# Tuning a minibinder against an AraC family regulator

A phenylalanine sits on one of the target's helices, with leucines and isoleucines to one side and a run of charged residues to the other. It marks the center of a binding site on a two-component transcriptional regulator of the AraC family, from Alcaligenaceae.

The target sequence, which may be one domain of the protein: MSYVSPIIHPEESNEQNVLLAIKQHIASGPATLNLDELSQAIGISKKRISSIFRKQLGISATQFLRDERMRRAQRLLVQTSLDIRTIAQTLGYSSSANFSNAFRDYVGMSPSDFRDKAPMASITALQGSTRWSSSDF

The starting minibinder, 65 residues long: MEEELEKMSKEELERLHRRMQEYRKTSGAPPPNFDLDTEEGREKFRNYLKFKFFLDPDFRRFVLQ

In silico complex, binder last:
Amino acid sequence: MSYVSPIIHPEESNEQNVLLAIKQHIASGPATLNLDELSQAIGISKKRISSIFRKQLGISATQFLRDERMRRAQRLLVQTSLDIRTIAQTLGYSSSANFSNAFRDYVGMSPSDFRDKAPMASITALQGSTRWSSSDF
Amino acid sequence: MEEELEKMSKEELERLHRRMQEYRKTSGAPPPNFDLDTEEGREKFRNYLKFKFFLDPDFRRFVLQ
Repeated sequence: MSYVSPIIHPEESNEQNVLLAIKQHIASGPATLNLDELSQAIGISKKRISSIFRKQLGISATQFLRDERMRRAQRLLVQTSLDIRTIAQTLGYSSSANFSNAFRDYVGMSPSDFRDKAPMASITALQGSTRWSSSDF
Repeated sequence: MEEELEKMSKEELERLHRRMQEYRKTSGAPPPNFDLDTEEGREKFRNYLKFKFFLDPDFRRFVLQ
């Protein structure tokens, strides 16, 4: 049974609907994920998306989407043998150099170094630490 | 999970925030910054966690442990 909440502004309800659409779109796994693509996919201006992110989440939409792209990059580097150029193309970078620079700025090491040095720590946590994960709950 | 986040105290959110900072260090990512001393900042952090927990199960598992 659904009743109208006593204190909800119409603008905030609309913002929550936009946030839901954003979350669902990101979860669908689009190949390219940036503010332009998000704006086109959900039909909301980039300025409005940015405003909603800052108001509701307190961080920039650009920063959030970059975090998500870099997490996808880390997964591809660890879980596949795709070369760096292919990963850059998959994530929508204009060149492997632009991807490598962005990745290094974000992660603190090159994509090749990350692939060589980080297979155990963060990417395999879903699968790798069964006793570790279970015992913490 | 979203209901549990809305009911968490300031102290519980501070614990999750510390866990998030630890996770971001191991992934090399700079951490986002939230003002947990204000209710507005705590509300924004809850909203951020609702998004991240839905999108990234590895993040959720690490932070909640």

Every effect reported here rests on a structure prediction model's assessment of the interface, so structures and outcomes alike are computed, not measured.

That central residue is the target's Phe64, and the binder's third helix covers it with Tyr48, Phe51, Lys52 and Leu55. The binder's second helix and the loop after it reach the target's Ile59, Asp67, Arg71 and Tyr106. Each variant is made from the best design so far, the parent sequence, and compared with it.

## Ala29 to Phe

If you swap Ala29 to Phe, predicted binding stays put. In this binder loop, alanine rests against the target's Tyr106, and phenylalanine reaches Arg66 as well. The binder shifts, gaining a salt bridge from its Lys52 to target Asp67 and losing one from its Asp58 to target Arg71. These changes may cancel out, and the swap is not kept.

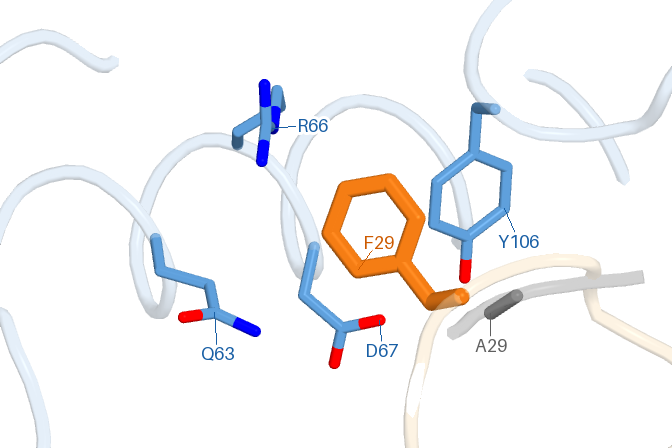
Ala29 to Phe, with the old side chain gray, the new one orange, and target residues Gln63, Arg66, Asp67 and Tyr106 blue. Here and below, any dashes link polar atoms that lie close in one sampled model; the text goes by what most predictions agree on, which may be fewer bonds.

## Tyr23 to Asp and Tyr48 to Val

Applied together, Tyr23 to Asp and Tyr48 to Val are predicted to be highly detrimental to binding. Tyr23, on the second helix, lies against the target's Arg71 and hydrogen bonds to it, while Tyr48 covers target Ile59 and Phe64. The variant cannot be placed reliably. Two much shorter side chains probably leave these surfaces bare, though their effects cannot be separated. Both tyrosines stay.

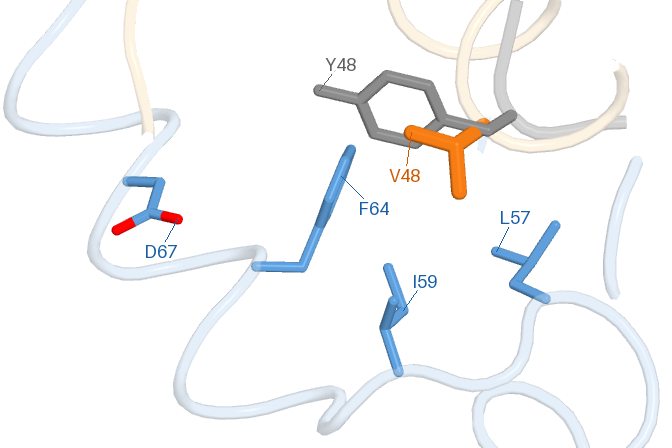
Tyr48 to Val, beside target Leu57, Ile59, Phe64 and Asp67.

## Phe34 to Tyr

Phe34 to Tyr is likely beneficial for binding, relative to the parent sequence. The loop phenylalanine leans on the target's Ile59, whereas tyrosine hydrogen bonds to the backbone of target Leu57. The added hydroxyl plausibly gives the loop a directional anchor, and the gain comes despite the loss of binder Asp58's salt bridge to Arg71. Tyr34 joins the parent sequence.

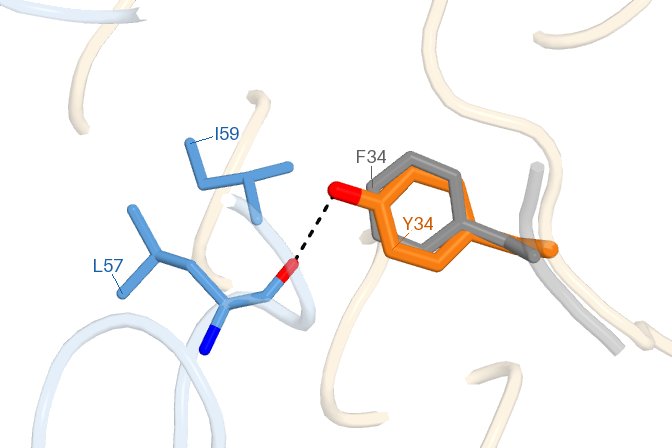
Phe34 to Tyr near target Leu57 and Ile59, with the old binder overlaid on the new pose.

## Ser27 to Thr

For Ser27 to Thr, the model expects binding to hold. In the current parent sequence, this second-helix serine has no consistent partner. Threonine only grazes the target's Arg71, Gln74, Tyr106 and Val107, apparently too lightly for the extra methyl group to matter. Serine stays.

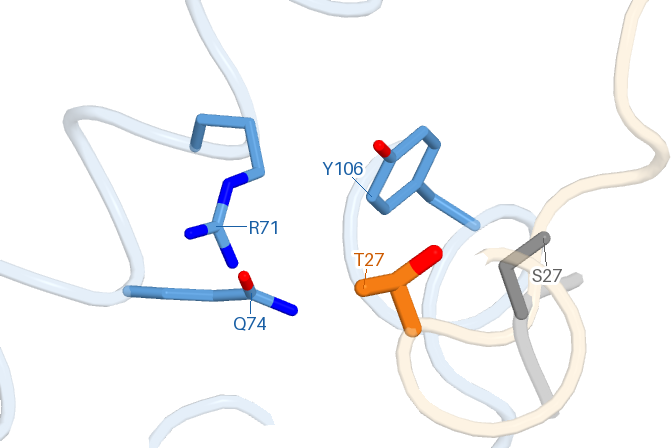
Ser27 to Thr near target Arg71, Gln74 and Tyr106, with the old binder overlaid on the new pose.

## Glu43 to His

If you swap Glu43 to His, modelled binding is essentially unchanged. Either side chain at this third-helix position just brushes the target's Gln56, which suggests that the negative charge contributes little. The swap is not carried forward.

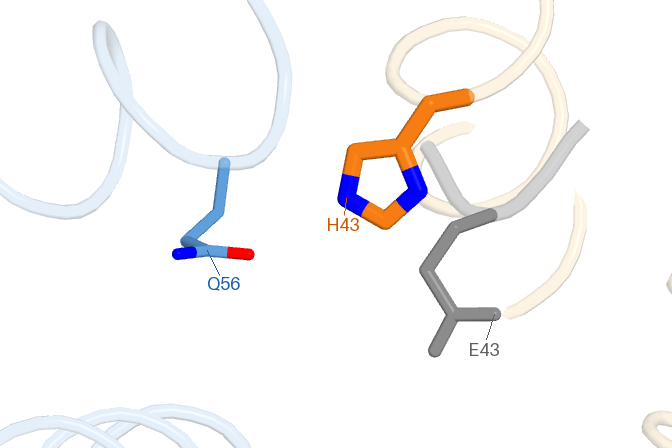
Glu43 to His, beside target Gln56.

## Ser27 to Met

Ser27 to Met is predicted to be neutral for binding. Methionine is longer and greasier than the unengaged serine, yet it only skims the target's Arg71, Gln74, Tyr106 and Val107, as threonine does. It seems to find no pocket to fill, and Ser27 remains.

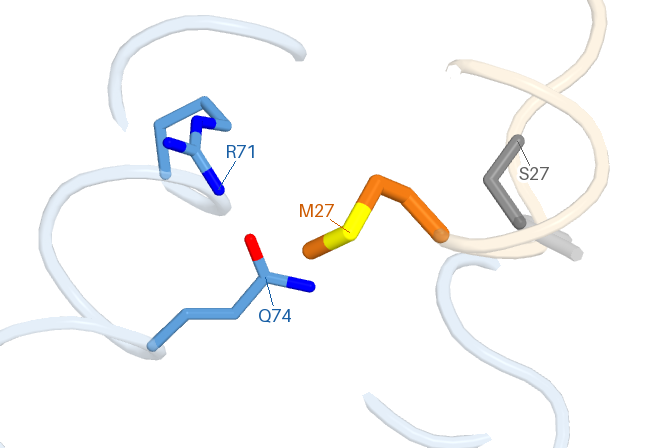
Ser27 to Met near target Arg71 and Gln74, with the old binder overlaid on the new pose.

## Lys44 to Trp

Relative to the parent sequence, Lys44 to Trp is likely very detrimental to binding. This third-helix lysine lies across the target's Leu57 and Gly58. Tryptophan keeps both contacts and adds a hydrogen bond to the backbone of target Lys55, so the contacts do not explain the drop. The ring's bulk or the lost charge may matter. Lysine stays.

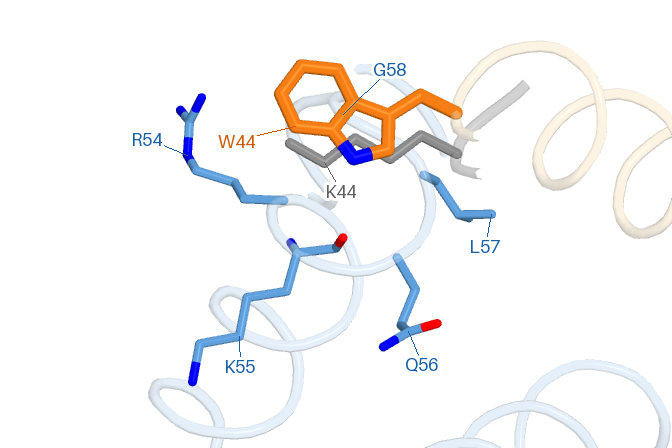
Lys44 to Trp, alongside the target stretch from Arg54 to Gly58.

## Thr26 to Arg and Phe51 to Met

For Thr26 to Arg together with Phe51 to Met, the model expects binding to rise. Position 26, on the second helix, has no lasting target contact with either residue. On the third helix, Phe51 touches the target's Leu19, Ile22, Lys23, Leu57 and Phe64, while methionine keeps just Lys23 and Phe64.

A flexible chain may settle into this hydrophobic patch more easily than a rigid ring, and arginine generally suits a helix better than threonine does. Neither swap is tested alone, so neither can take the credit. Both enter the parent sequence.

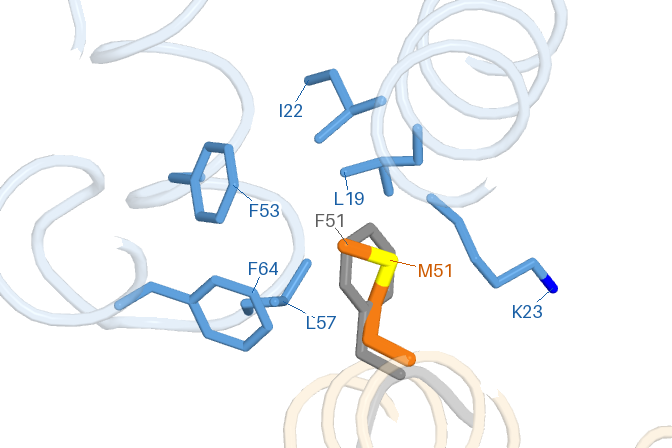
Phe51 to Met, among target Leu19, Ile22, Lys23, Phe53, Leu57 and Phe64.

## Phe54 to His and Asp56 to Tyr

If you swap Phe54 to His and Asp56 to Tyr, predicted binding goes down sharply. Near the end of the third helix, Phe54 meets the target's Lys23 and Ala27, and histidine retains only Lys23. In the next loop, tyrosine still lies against target Arg71 and hydrogen bonds to Glu68, but it cannot make aspartate's salt bridge to Arg71.

Binder Asn47 also loses its packing against Leu57, and binder Leu55 its backbone hydrogen bond to Arg71. Less nonpolar cover, the missing charge pair or both could be responsible. Neither swap is kept.

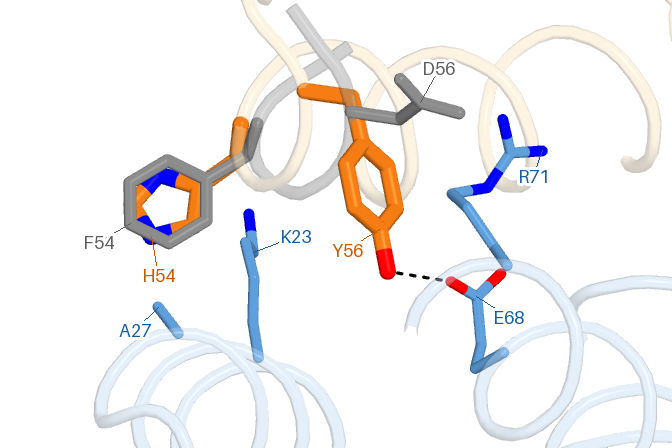
Phe54 to His and Asp56 to Tyr, with target Lys23, Ala27, Glu68 and Arg71.

## Leu55 to Val

Leu55 to Val is predicted to be strongly detrimental to binding. From the end of the third helix, leucine spans the target's Lys23, Ile26, Ala27 and Phe64. Valine keeps the backbone hydrogen bond to Arg71 but no longer reaches Ala27 or Phe64, and binder Lys52 comes off Phe64 too.

Binder Asp56 also ends up near the like-charged target Glu68. New contacts from binder Met51 to Leu57 and binder Asp58 to Arg75 do not compensate. Leucine's particular shape seems to matter, and it stays.

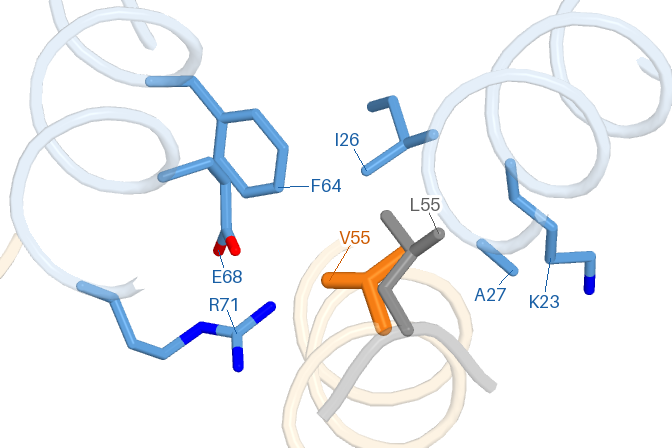
Leu55 to Val, with target Lys23, Ile26, Ala27, Phe64, Glu68 and Arg71.

## Asn47 to Asp

Asn47 to Asp is likely far worse for binding than the parent sequence. This third-helix asparagine hydrogen bonds to both the backbone and the side chain of the target's Gln56 and rests on Leu57. With aspartate, the model finds no convincing arrangement. Aspartate is similar in size but charged, and it lacks the amide's hydrogen bond donor, a plausible cause of the loss. Asn47 is retained.

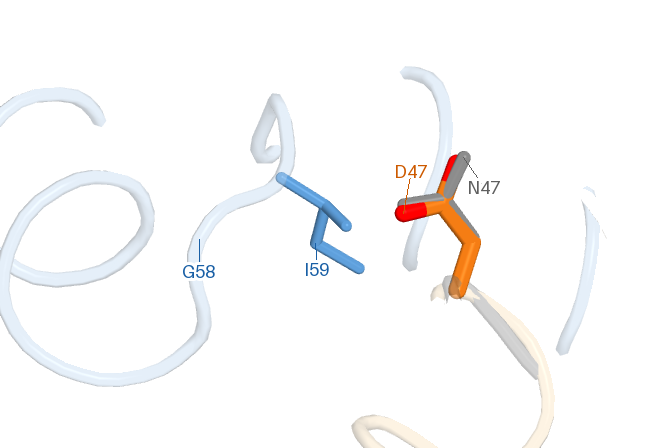
Asn47 to Asp near target Gly58 and Ile59, with the old binder overlaid on the new pose.

## Lys44 to Tyr and Phe62 to Gln

For Lys44 to Tyr with Phe62 to Gln, the model expects binding to fall steeply. The complex is too uncertain to show new contacts. In the parent sequence, Lys44 sits on target Leu57 and Gly58, while Phe62, on the fourth helix, has no regular target partner. The tryptophan result casts suspicion on a ring at position 44, but this pair cannot settle the matter. Both swaps are dropped.

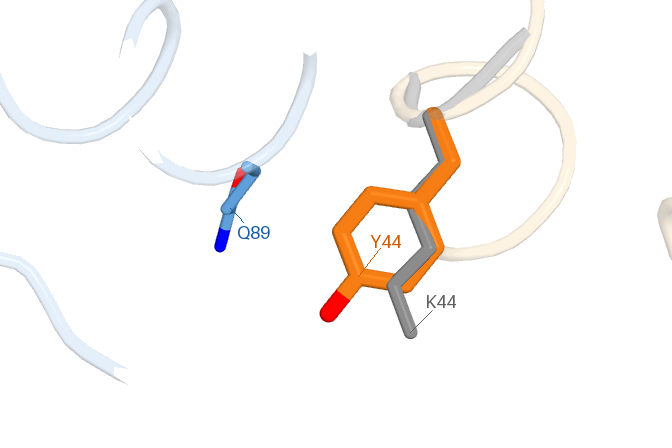
Lys44 to Tyr near target Gln89, with the old binder overlaid on the new pose.

## Tyr34 to Ile and Arg61 to Gln

If you swap Tyr34 to Ile and Arg61 to Gln, computed binding goes down a long way, and the binder's placement becomes unreliable. Isoleucine has no hydroxyl to offer the backbone of target Leu57. Arg61, on the fourth helix, makes no persistent target contact, so the loop swap is the likelier cause, though it is not isolated. The parent sequence stands.

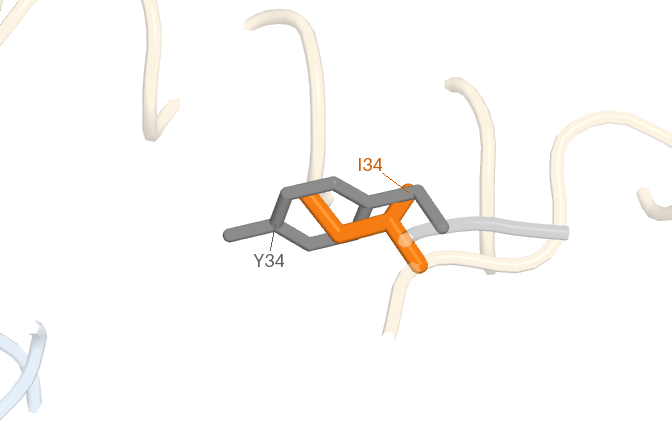
Tyr34 to Ile, with the old binder overlaid on the new pose and no target residue close enough to draw.

## Leu55 to Phe

Applied to this binder, Leu55 to Phe is predicted to be severely detrimental to binding. Leucine's fit against target Lys23, Ile26, Ala27 and Phe64 gives way to a complex the model cannot resolve. Both the smaller valine and the larger phenylalanine fare badly, which suggests that this spot selects for shape as well as hydrophobicity. Leucine stays.

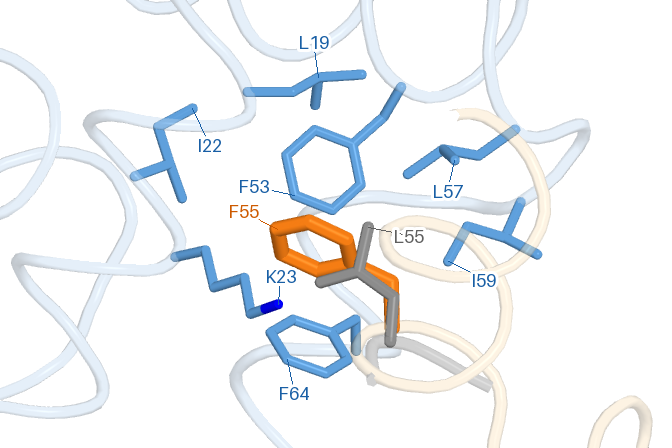
Leu55 to Phe near target residues including Leu19, Lys23, Leu57 and Phe64, with the old binder overlaid on the new pose.

## Met51 to Tyr

Met51 to Tyr is likely very harmful to binding, compared with the parent sequence. Beyond methionine's contacts with target Lys23 and Phe64, tyrosine touches Leu19, Phe53 and Leu57 and hydrogen bonds to the backbones of Leu19 and Lys23. But the binder shifts, and its Asn47 loses both the packing against Leu57 and the bond to the Gln56 side chain.

Binder Lys52 moves away from the like-charged Arg71, evidently without offsetting this. Since phenylalanine is accommodated here in earlier designs, making room for the hydroxyl may be the problem. Met51 remains.

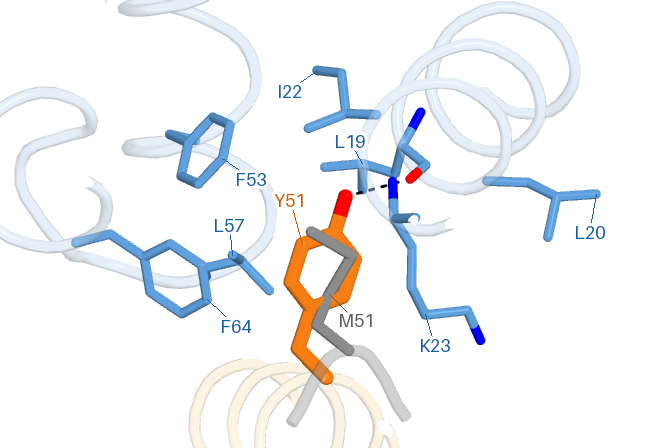
Met51 to Tyr, among target residues including Leu19, Lys23, Phe53, Leu57 and Phe64.

## Glu2 to Ile and Pro32 to Asn

For Glu2 to Ile with Pro32 to Asn, the model expects a large fall in binding and offers no trustworthy pose. Glu2, on the first helix, forms a salt bridge with the target's Lys23 that isoleucine cannot make. Pro32 hardly reaches target Ile59, but asparagine could loosen its loop and would bring a polar group near a greasy surface. Either swap could be to blame, and neither is kept.

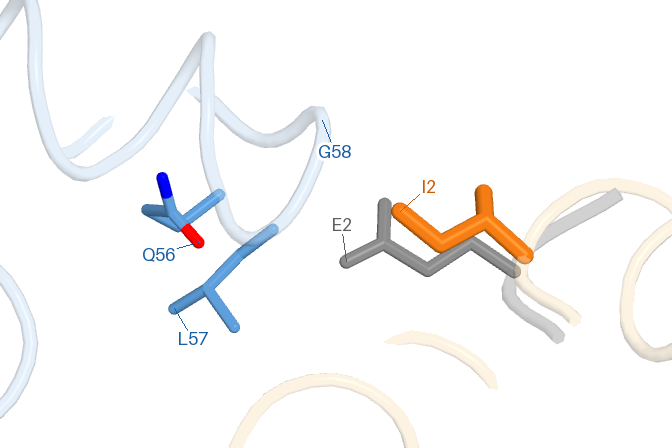
Glu2 to Ile near target Gln56, Leu57 and Gly58, with the old binder overlaid on the new pose.

## Phe62 to Gln

If you swap Phe62 to Gln alone, predicted binding stays about the same. Neither residue engages the target consistently. This points to Lys44 to Tyr as the main source of the loss when the two are paired on this same parent sequence. Phe62 stays.

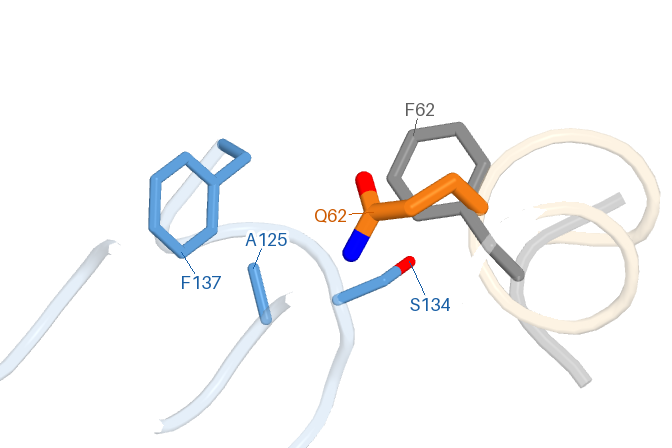
Phe62 to Gln, with target Ala125, Ser134 and Phe137.

## Pro32 to Leu

Pro32 to Leu is predicted to be beneficial for binding. Where the loop proline only grazes the target's Ile59, leucine settles against it. The binder shifts, so that its Pro30 meets target Gln63 and its Asp56 gains a salt bridge to Arg75, while its Lys44 leaves Gly58. Better cover for a hydrophobic side chain is a reasonable explanation, perhaps helped by a freer backbone. Leu32 is carried forward.

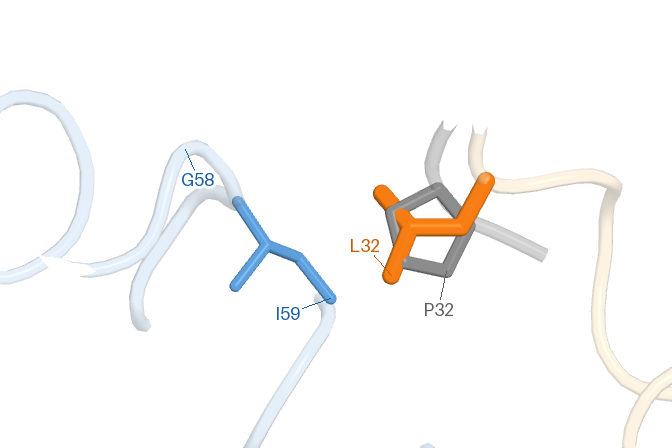
Pro32 to Leu, beside target Gly58 and Ile59.

## What this target wants from a binder

The best design carries Thr26 to Arg, Pro32 to Leu, Phe34 to Tyr and Phe51 to Met. Its interface is modelled with confidence, and its predicted binding is far better than that of the starting minibinder.

Its sequence: MEEELEKMSKEELERLHRRMQEYRKRSGAPPLNYDLDTEEGREKFRNYLKMKFFLDPDFRRFVLQ

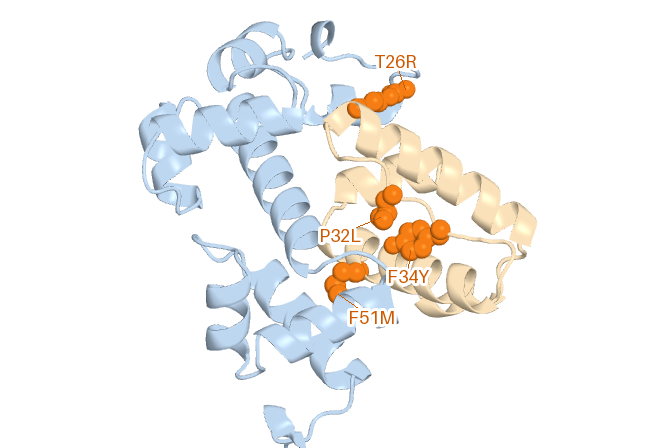
The whole final complex, with the target pale blue, the binder pale orange and side chains that differ from the start as orange spheres.

The predictions favor a helix that covers the target's Phe64 with well-fitted side chains: binder Tyr48, Met51, Lys52 and Leu55. Position 55 prefers leucine to both alternatives tried. Methionine at 51 does well, though it arrives together with Arg26, which reaches target Ser129 and Thr130 in the final complex.

Along the target's Gln56 to Ile59, the predictions favor hydrogen bond donors facing the backbone, supplied by binder Asn47 and Tyr34, plus a leucine at 32 against Ile59 and a slender lysine at 44. Around the rim, the favored design pairs opposite charges: binder Glu2 with target Lys23, Arg24 with Asp67, Lys52 with Glu68, and Asp56 with Arg71 and Arg75. Binder Tyr23 adds a hydrogen bond to Arg71.

The predictions disfavor aromatic rings at binder position 44, aspartate at 47 and tyrosine at 51, as well as the paired swaps that remove interface tyrosines or the charges at 2 and 56. The swaps tried at 27, 29, 43 and 62 make little difference. Extra contacts alone are a poor guide here: Trp44 and Tyr51 both add hydrogen bonds, and both are predicted to weaken binding greatly.